User: The target is the nucleotide-diphospho-sugar transferase domain-containing protein from Enterobacterales.

Target sequence: MYSPVFVSFFTGNWIYPQMAERLADSLDGLGLHHDIRGIESGDNWLANTRLKAGFIRQMLDVYPRIVWVDADSDIHKLPHMLLNFREDLFLRPHSTVPGRAWHVSVMGWSSNNRTKALCDDWSWFADAYGGTDEAAFDAVIRRHQMGLTIGSMPLEYHRLPHETAENVVITIGISKDSDKMRIKYGDGFK

Starting minibinder: MEEKTFEEIKRIFTTDEAKKLSPEEIKDLYQQLQGMLDEGNPEMYEVERLIQDLLLDPMDKEKR

Here is the predicted structure of the unmutated complex.
């Protein structure tokens, strides 16, 4: 079983390069292999969130196992469950939003024909119809999940800003306070 | 397309009105709904799912 590569991307605007550097530092501090790439920004932050599916699809051609992490994440401790998952996907179940099955800010992916097909549909839907990466994923996963093995990630590995947990492994979502950031930093936040 | 309320979008996609819409109109209404989603209103996610099923239908047919 290959060790996974932690993957992410960032755009060059506002604080995103600093967030990506912080993520890379936390991975380096834990001795974890990663591939975090700068890419050109789309028209706005919402357009940029839709690039995730295509990026993951590319990474599945390069690495046999990956862990996607949003660039605004911090990894605090060695994430042994993400290092050892054997499923096609390793995802945190959604527990509070009706109509959403899975969180998409930390995702374990095994590279195979099934997961590549899912990413192709996810990328197609996101490109064609817009909306958030999570909404597009939820739309397409319903067509694929019967053919996939999906492991469950605990909250500690995918801790959103409003949630509380002891022994947090990965925190995510700092940039999801975009209205607060826009008010605090003005239009330059874009 | 003009901005619509949630109740207008719900009516369109829970009646035969959606059958009269172009793909571009369906896409526009989907994006409007995405901008108003509220975790406190599960009905919005039910309507979102109806729209998503319509948007996925061309893809499902191509795979058969």
């Amino acid at each position: 079983m290959y060790s996974p590569v932690f993957v992410s991307f960032f755009t060059g605007n506002w604080i995103y390069p600093q967030m990506a550097e912080r993520l890379a530092d936390s991975l380096d501090g834990l001795g974890l292999h990663h591939d975090i790439r700068g890419i050109e920004s789309g028209d706005n932050w919402l357009a940029n969130t839709r690039l995730k599916a295509g990026f993951i699809r590319q990474m599945l051609d390069v690495y046999p196992r990956i862990v996607w992490v949003d660039a605004d994440s911090d990894i605090h401790k060695l994430p042994h469950m993400l290092l050892n998952f054997r499923e096609d996907l390793f995802l945190r179940p959604h527990s509070t939003v009706p109509g959403r099955a899975w969180h998409v800010s930390v995702m374990g992916w095994s590279s195979n024909n099934r997961t590549k097909a899912l990413c192709d549909d996810w990328s197609w839907f996101a490109d064609a119809y817009g909306g958030t990466d999570e909404a597009a994923f939820d739309a397409v996963i319903r067509r694929h999940q019967m053919g996939l093995t999906i492991g469950s990630m605990p909250l500690e590995y995918h801790r959103l800003p409003h949630e509380t947990a002891e022994n947090v492994v990965i925190t995510i979502g700092i940039s999801k306070d975009s209205d607060k950031m826009r008010i605090k930093y003005g239009d330059g936040f874009k | 397309m003009e901005e619509k309320t949630f109740e207008e979008i719900k009516r369109i996609f829970t009646t035969d009105e959606a059958k009269k819409l172009s793909p571009e109109e369906i896409k526009d209404l989907y994006q409007q709904l995405q901008g108003m989603l509220d975790e406190g209103n599960p009905e919005m996610y039910e309507v979102e799912r109806l729209i998503q099923d319509l948007l996925l239908d061309p893809m499902d047919k191509e795979k058969r």

All structures and outcomes discussed here come from computation rather than measurement.

What happens to the binder with E3K, Q34N and R49E?

Reply: Predicted affinity falls steeply, so the starting design remains the parent sequence. The binder's E3 is a loop residue with no stable contact, Q34 in helix 3 rests against target G131, and R49 in helix 4 lies beside the likewise positive target R142. Glutamate might seem a better partner there, but the mutant cannot be placed reliably on the target, leaving the cause unclear.

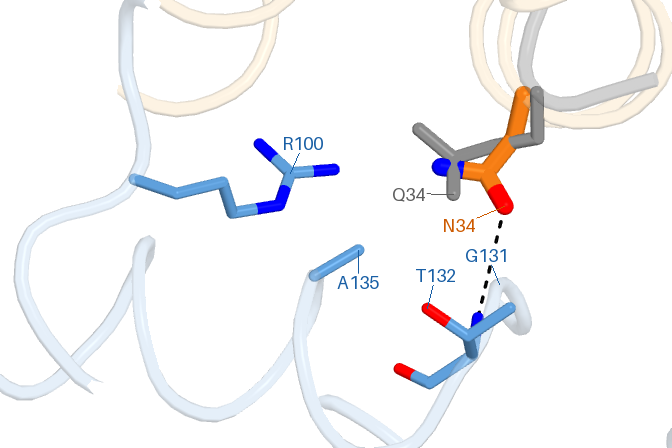
Q34N near target R100, G131, T132 and A135, with the old side chain gray, the new one orange and target residues blue. Dashes in these pictures mark polar contacts in a single prediction; the text goes by what most predictions agree on, which may be fewer bonds.

User: What about L37Q, P42F and L55Y?

Reply: The calculation strongly disfavors them, and they are dropped. The binder's loop residue L37 only grazes target R100, while in helix 4, P42 meets target P98 and L55 nestles against target F125 and Y129. The larger aromatic rings may crowd these spots, although no dependable complex emerges to show it.

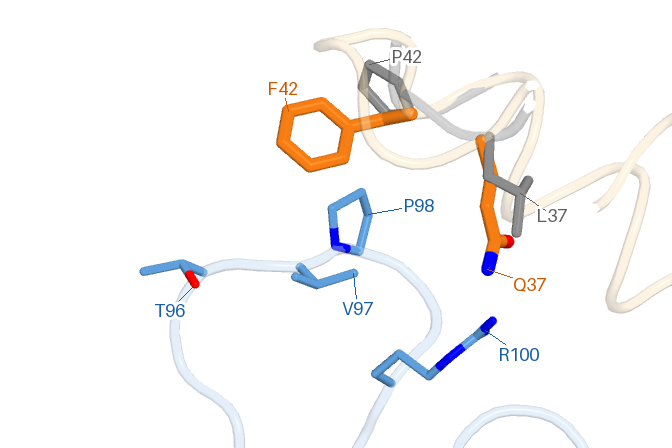
P42F and L37Q overlaid on the parent's pose, near target V97, P98 and R100.

User: And E3K with D28S and R49K?

Reply: Predicted affinity rises, and this mutant becomes the parent sequence. Binder positions 3 and 28, the latter in helix 3, make no lasting contact before or after. K49 still touches target R142, but it also reaches the target's loop at G99 and hydrogen-bonds to its backbone, while binder Y45 loses touch with target P98. Lysine may ease the repulsion between the arginines, though the credit belongs to the whole set.

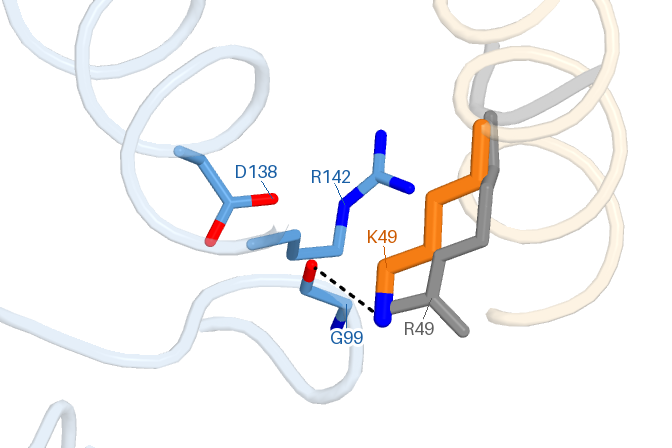
R49K with target G99, D138 and R142.

User: How do S28E, Q31K and M59W fare?

Reply: They are disfavored by the calculation and discarded. Binder position 28 stays out of contact. In helix 3, Q31 hydrogen-bonds to the backbone of target Y129, a link that lysine loses. In helix 4, M59 lies against target D121 and W124, whereas tryptophan keeps only W124. Either loss could matter, and a rigid ring may fit less well than flexible methionine.

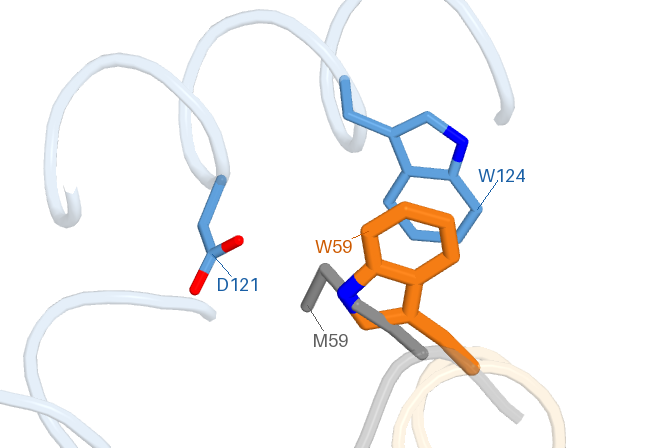
M59W beside target D121 and W124.

User: What do K19D and K63R do?

Reply: They bring a large drop in predicted affinity and are not kept. Neither K19, in the binder's helix 2, nor K63, in its tail, holds a consistent contact in this parent, yet the mutant has no trustworthy binding position. The contacts do not explain this.

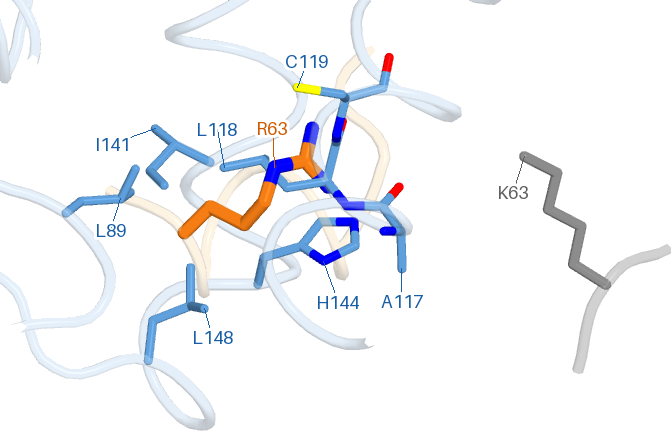
K63R overlaid on the parent's pose, with target residues including L118, I141 and H144.

User: Suppose the substitutions are Y30R, L55I and R64K.

Reply: Predicted affinity falls sharply, and the parent stands. The binder's Y30, in helix 3, and L55 both lean on target F125 and Y129, while its terminal R64 forms a salt bridge with target D121. No reliable arrangement is found for the mutant. Putting a charge and a differently branched side chain against those aromatic rings plausibly disturbs the hydrophobic fit.

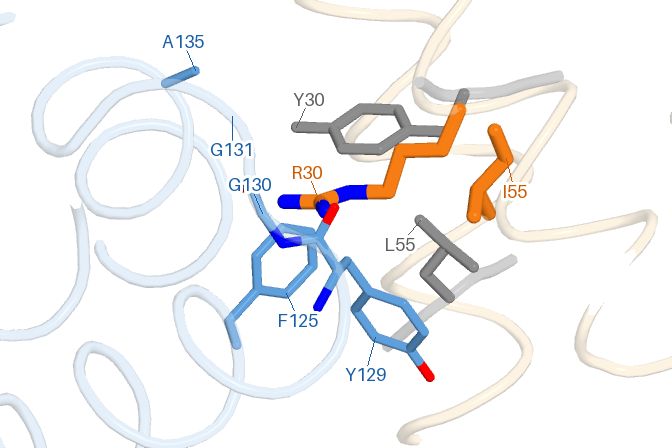
Y30R and L55I overlaid on the parent's pose, near target F125 and Y129.

User: What is the result of Y30I, E39K and L56A?

Reply: This set is heavily disfavored by the calculation and left behind. Binder Y30 gives up its ring, the loop residue E39 reverses charge beside target V97, and helix 4 loses the leucine that touches target F125, A139 and R143. Alanine probably leaves that surface poorly covered, but the modelled complex is too uncertain to separate the effects.

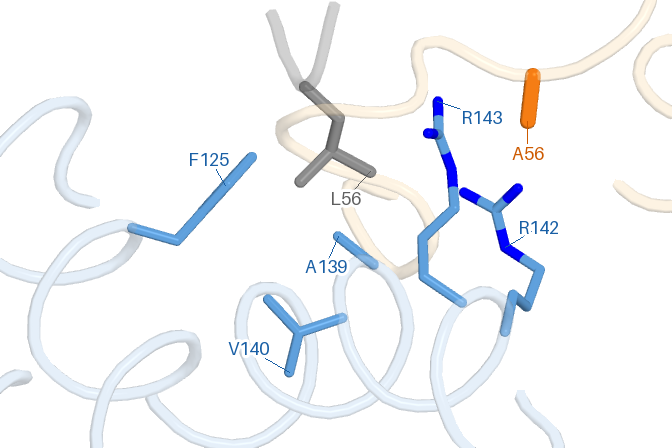
L56A overlaid on the parent's pose, near target F125, A139, V140 and R143.

User: How about K27Y, K49Y and M59H?

Reply: Predicted affinity drops a long way, so none carries forward. In the parent's helix 3, K27 lies along target Y129 and hydrogen-bonds to the backbone of target A128. K49 bonds to target G99, and M59 covers target D121 and W124. Rings may be unable to follow the paths of these flexible chains, though the mutant yields no credible complex to inspect.

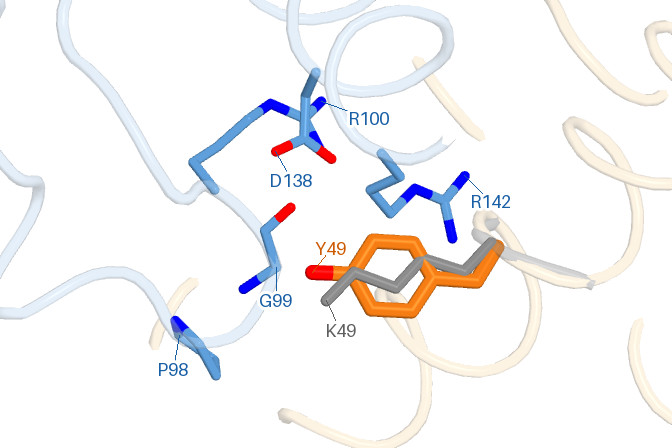
K49Y among target G99, R100, D138 and R142.

User: What follows from E48H and Q52F?

Reply: The calculation disfavors the pair by a wide margin, and the parent is retained. Both lie in the binder's helix 4. E48 forms a salt bridge with target R100, while Q52 touches target F125 and A139 and hydrogen-bonds to target R142 and the A135 backbone. Histidine lacks the negative charge and phenylalanine cannot make those bonds, which may be why the mutant finds no well-defined position.

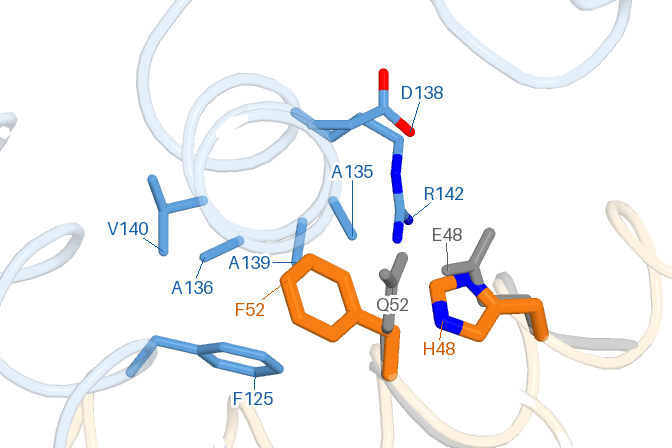
Q52F and E48H overlaid on the parent's pose, near target A135, A139 and R142.

User: And D53Y together with D57S?

Reply: Predicted affinity is much lower, and both are dropped. On helix 4, binder D53 pairs with target R142 and R143, and D57 just brushes R143. Removing both acids beside these arginines likely weakens electrostatic attraction, although the mutant's placement is too doubtful to confirm it.

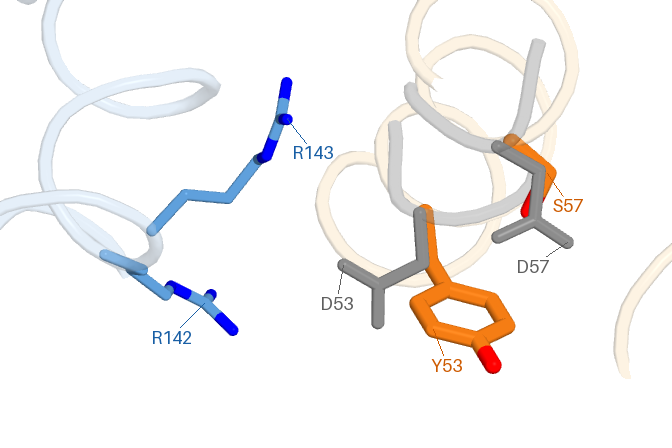
D53Y and D57S with target R142 and R143.

User: What happens with L50K and P58I?

Reply: The pair is favored by the calculation and joins the parent sequence. Neither original residue, both in helix 4, makes a stable contact. K50 makes none either, and I58 only skims target Y129. However, binder L56 now reaches target V140, and M59 gains contact with target F125 and a backbone hydrogen bond to target Y129. Proline lacks the amide hydrogen that helices use, so replacing it may let this stretch sit better, but L50K could also contribute.

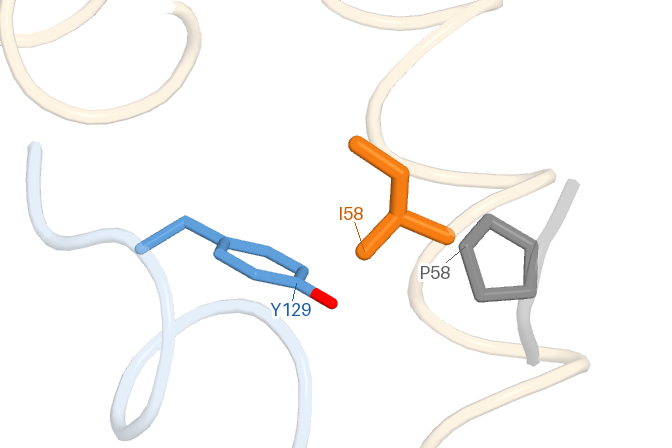
P58I beside target Y129.

User: What about L55K, D60S and E62L?

Reply: Predicted affinity falls a great deal, leaving the parent unchanged. All are in the binder's helix 4. Lysine brings a charge to where L55 meets target F125 and Y129, and serine cannot keep D60's salt bridge with target R143. E62 rests on target W124 and hydrogen-bonds to target Y129, a bond leucine's side chain cannot make. With no dependable model of the mutant complex, any of these could be responsible.

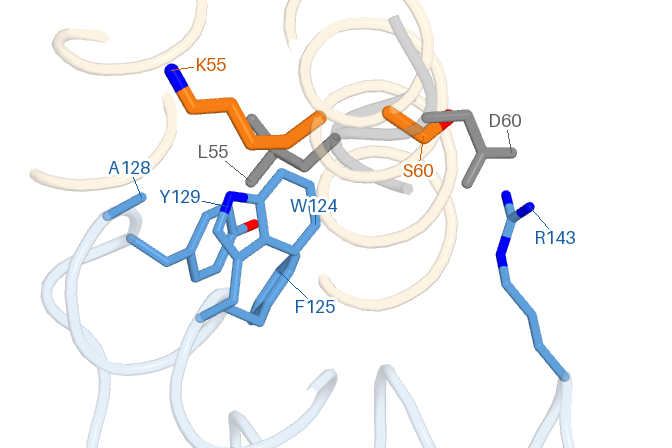
L55K and D60S near target F125, Y129 and R143.

User: How do E39Y, Q52E and R64Y compare?

Reply: They are disfavored by the calculation and set aside. Binder Y39 keeps the contact with target V97, while Y64 loses arginine's faint touch on target W124. E52 gains a salt bridge with target R142, but gives up the hydrogen bond to the target's A135 backbone and sits near the negative target D138. Binder K49 now pairs with D138 too. The new bridges may not repay the lost bond and the added repulsion.

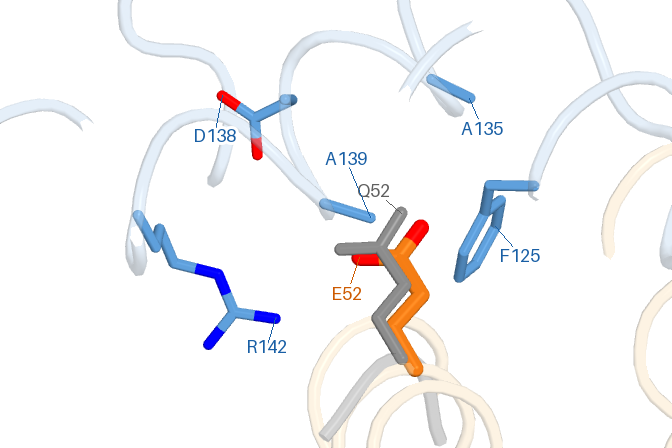
Q52E among target A135, D138, A139 and R142.

User: What do D53W and L56Y give?

Reply: Predicted affinity is about level, and the parent stays. Binder position 53 trades its salt bridge with target R142 for contact and a backbone hydrogen bond with target R143. Y56 keeps target V140 and R143, leaves F125 and A139, and hydrogen-bonds to D121. Elsewhere, binder L55 gains a backbone bond to target Y129, while D60 loses its salt bridge and E62 its hydrogen bond. Gains and losses seem to cancel.

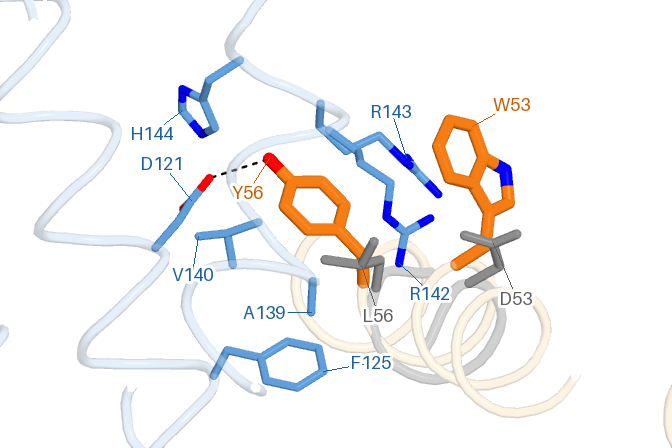
L56Y and D53W with target D121, V140, R142 and R143.

User: And L56V with M59V?

Reply: Predicted affinity falls, so the valines are not adopted. Binder V56 no longer reaches target V140. V59 keeps target W124 and Y129 but loses D121, F125 and the backbone bond to Y129, and binder E62's hydrogen bond disappears too. Valine is probably too short to span this surface, and it is also a poorer helix former.

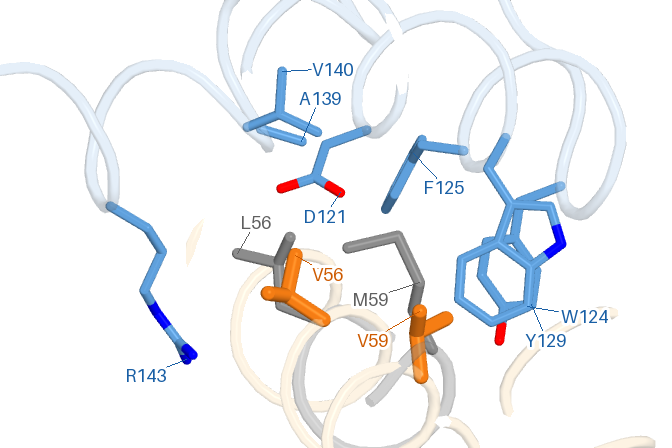
L56V and M59V near target W124, F125, Y129 and V140.

User: What is the effect of Y30T, L55M and D57Q?

Reply: The calculation disfavors this mutant, and the parent is kept. Binder T30 leaves target F125, touching G130 and hydrogen-bonding to the Y129 backbone instead. M55 spreads onto target W124 and A128, while Q57 gives up the salt bridge that D57 makes with target R143 in this parent. Binder Q31 and M59 lose their hydrogen bonds, Q34 leaves target G131, and K27 bonds to the target's D127 backbone but nears the positive target R50. The interface appears to shift at a net cost.

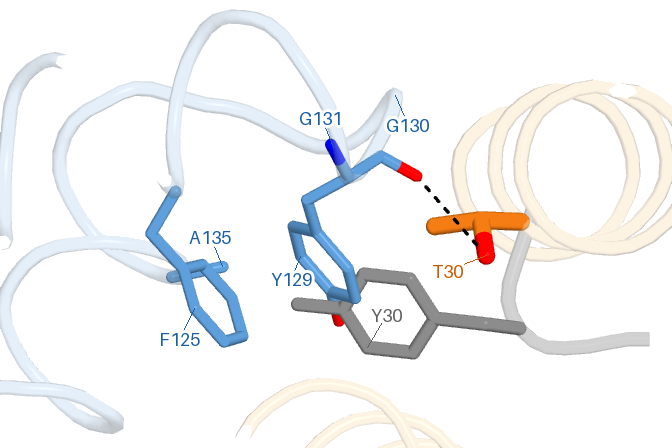
Y30T near target F125, Y129 and G130.

User: How does Y30F do alongside D53W?

Reply: Predicted affinity falls markedly, by a large margin, and neither is kept. Binder F30 retains target F125 but loses Y129, although I58 now leans on that residue. W53 touches target R142 without a salt bridge. Since D53W is tolerated alongside L56Y, suspicion falls on the missing tyrosine hydroxyl, but L56Y may have compensated in that mutant.

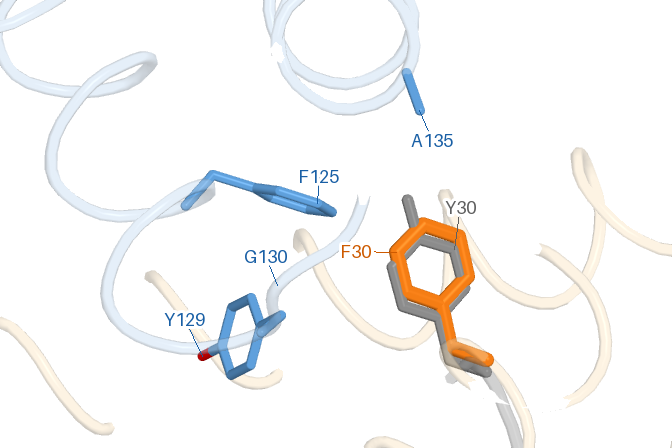
Y30F with target F125, Y129, G130 and A135.

User: What about K27A, E48D and L55I?

Reply: They are disfavored by the calculation and dropped. Binder A27 still touches target Y129, and D48 keeps the bridge to target R100 but sits near the negative target D138. I55 adds target W124 to its contacts, yet binder M59 comes away from target F125 and Y129. Helix 3 gains contacts, including a hydrogen bond from binder Q34 to target R100, but these apparently do not offset the repulsion and the looser fit of M59.

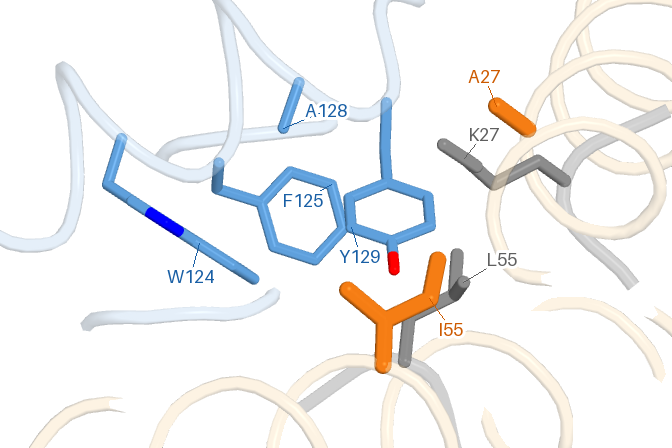
L55I and K27A near target W124, F125, A128 and Y129.

User: Which design is best overall, and what does this target want from a binder?

Reply: The best carries E3K, D28S, R49K, L50K and P58I. Its predicted affinity is far above the start's, and its interface is modelled with confidence.

Final sequence: MEKKTFEEIKRIFTTDEAKKLSPEEIKSLYQQLQGMLDEGNPEMYEVEKKIQDLLLDIMDKEKR

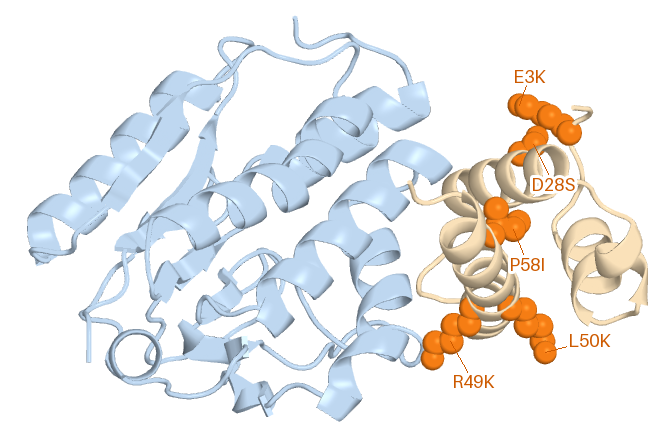
The final complex, with the target pale blue, the binder pale orange and side chains that differ from the start as orange spheres.

The predictions favor a hydrophobic center, with binder Y30, L55, L56 and M59 covering target W124, F125, Y129, A139 and V140. Around it they favor acids: E48 for target R100, and D53, D57 and D60 for target R142 and R143. Binder Q31, Q52 and E62 supply hydrogen bonds, with neutral glutamine apparently suiting position 52 beside target D138. The favored design also has lysine at 49, against target G99, and isoleucine rather than proline at 58.

The calculations generally disfavor shortening or charging the central side chains, replacing Y30, removing several acids, and putting rings at 49, 52 or 59. Because every mutant combines substitutions, these preferences are inferences from groups of changes.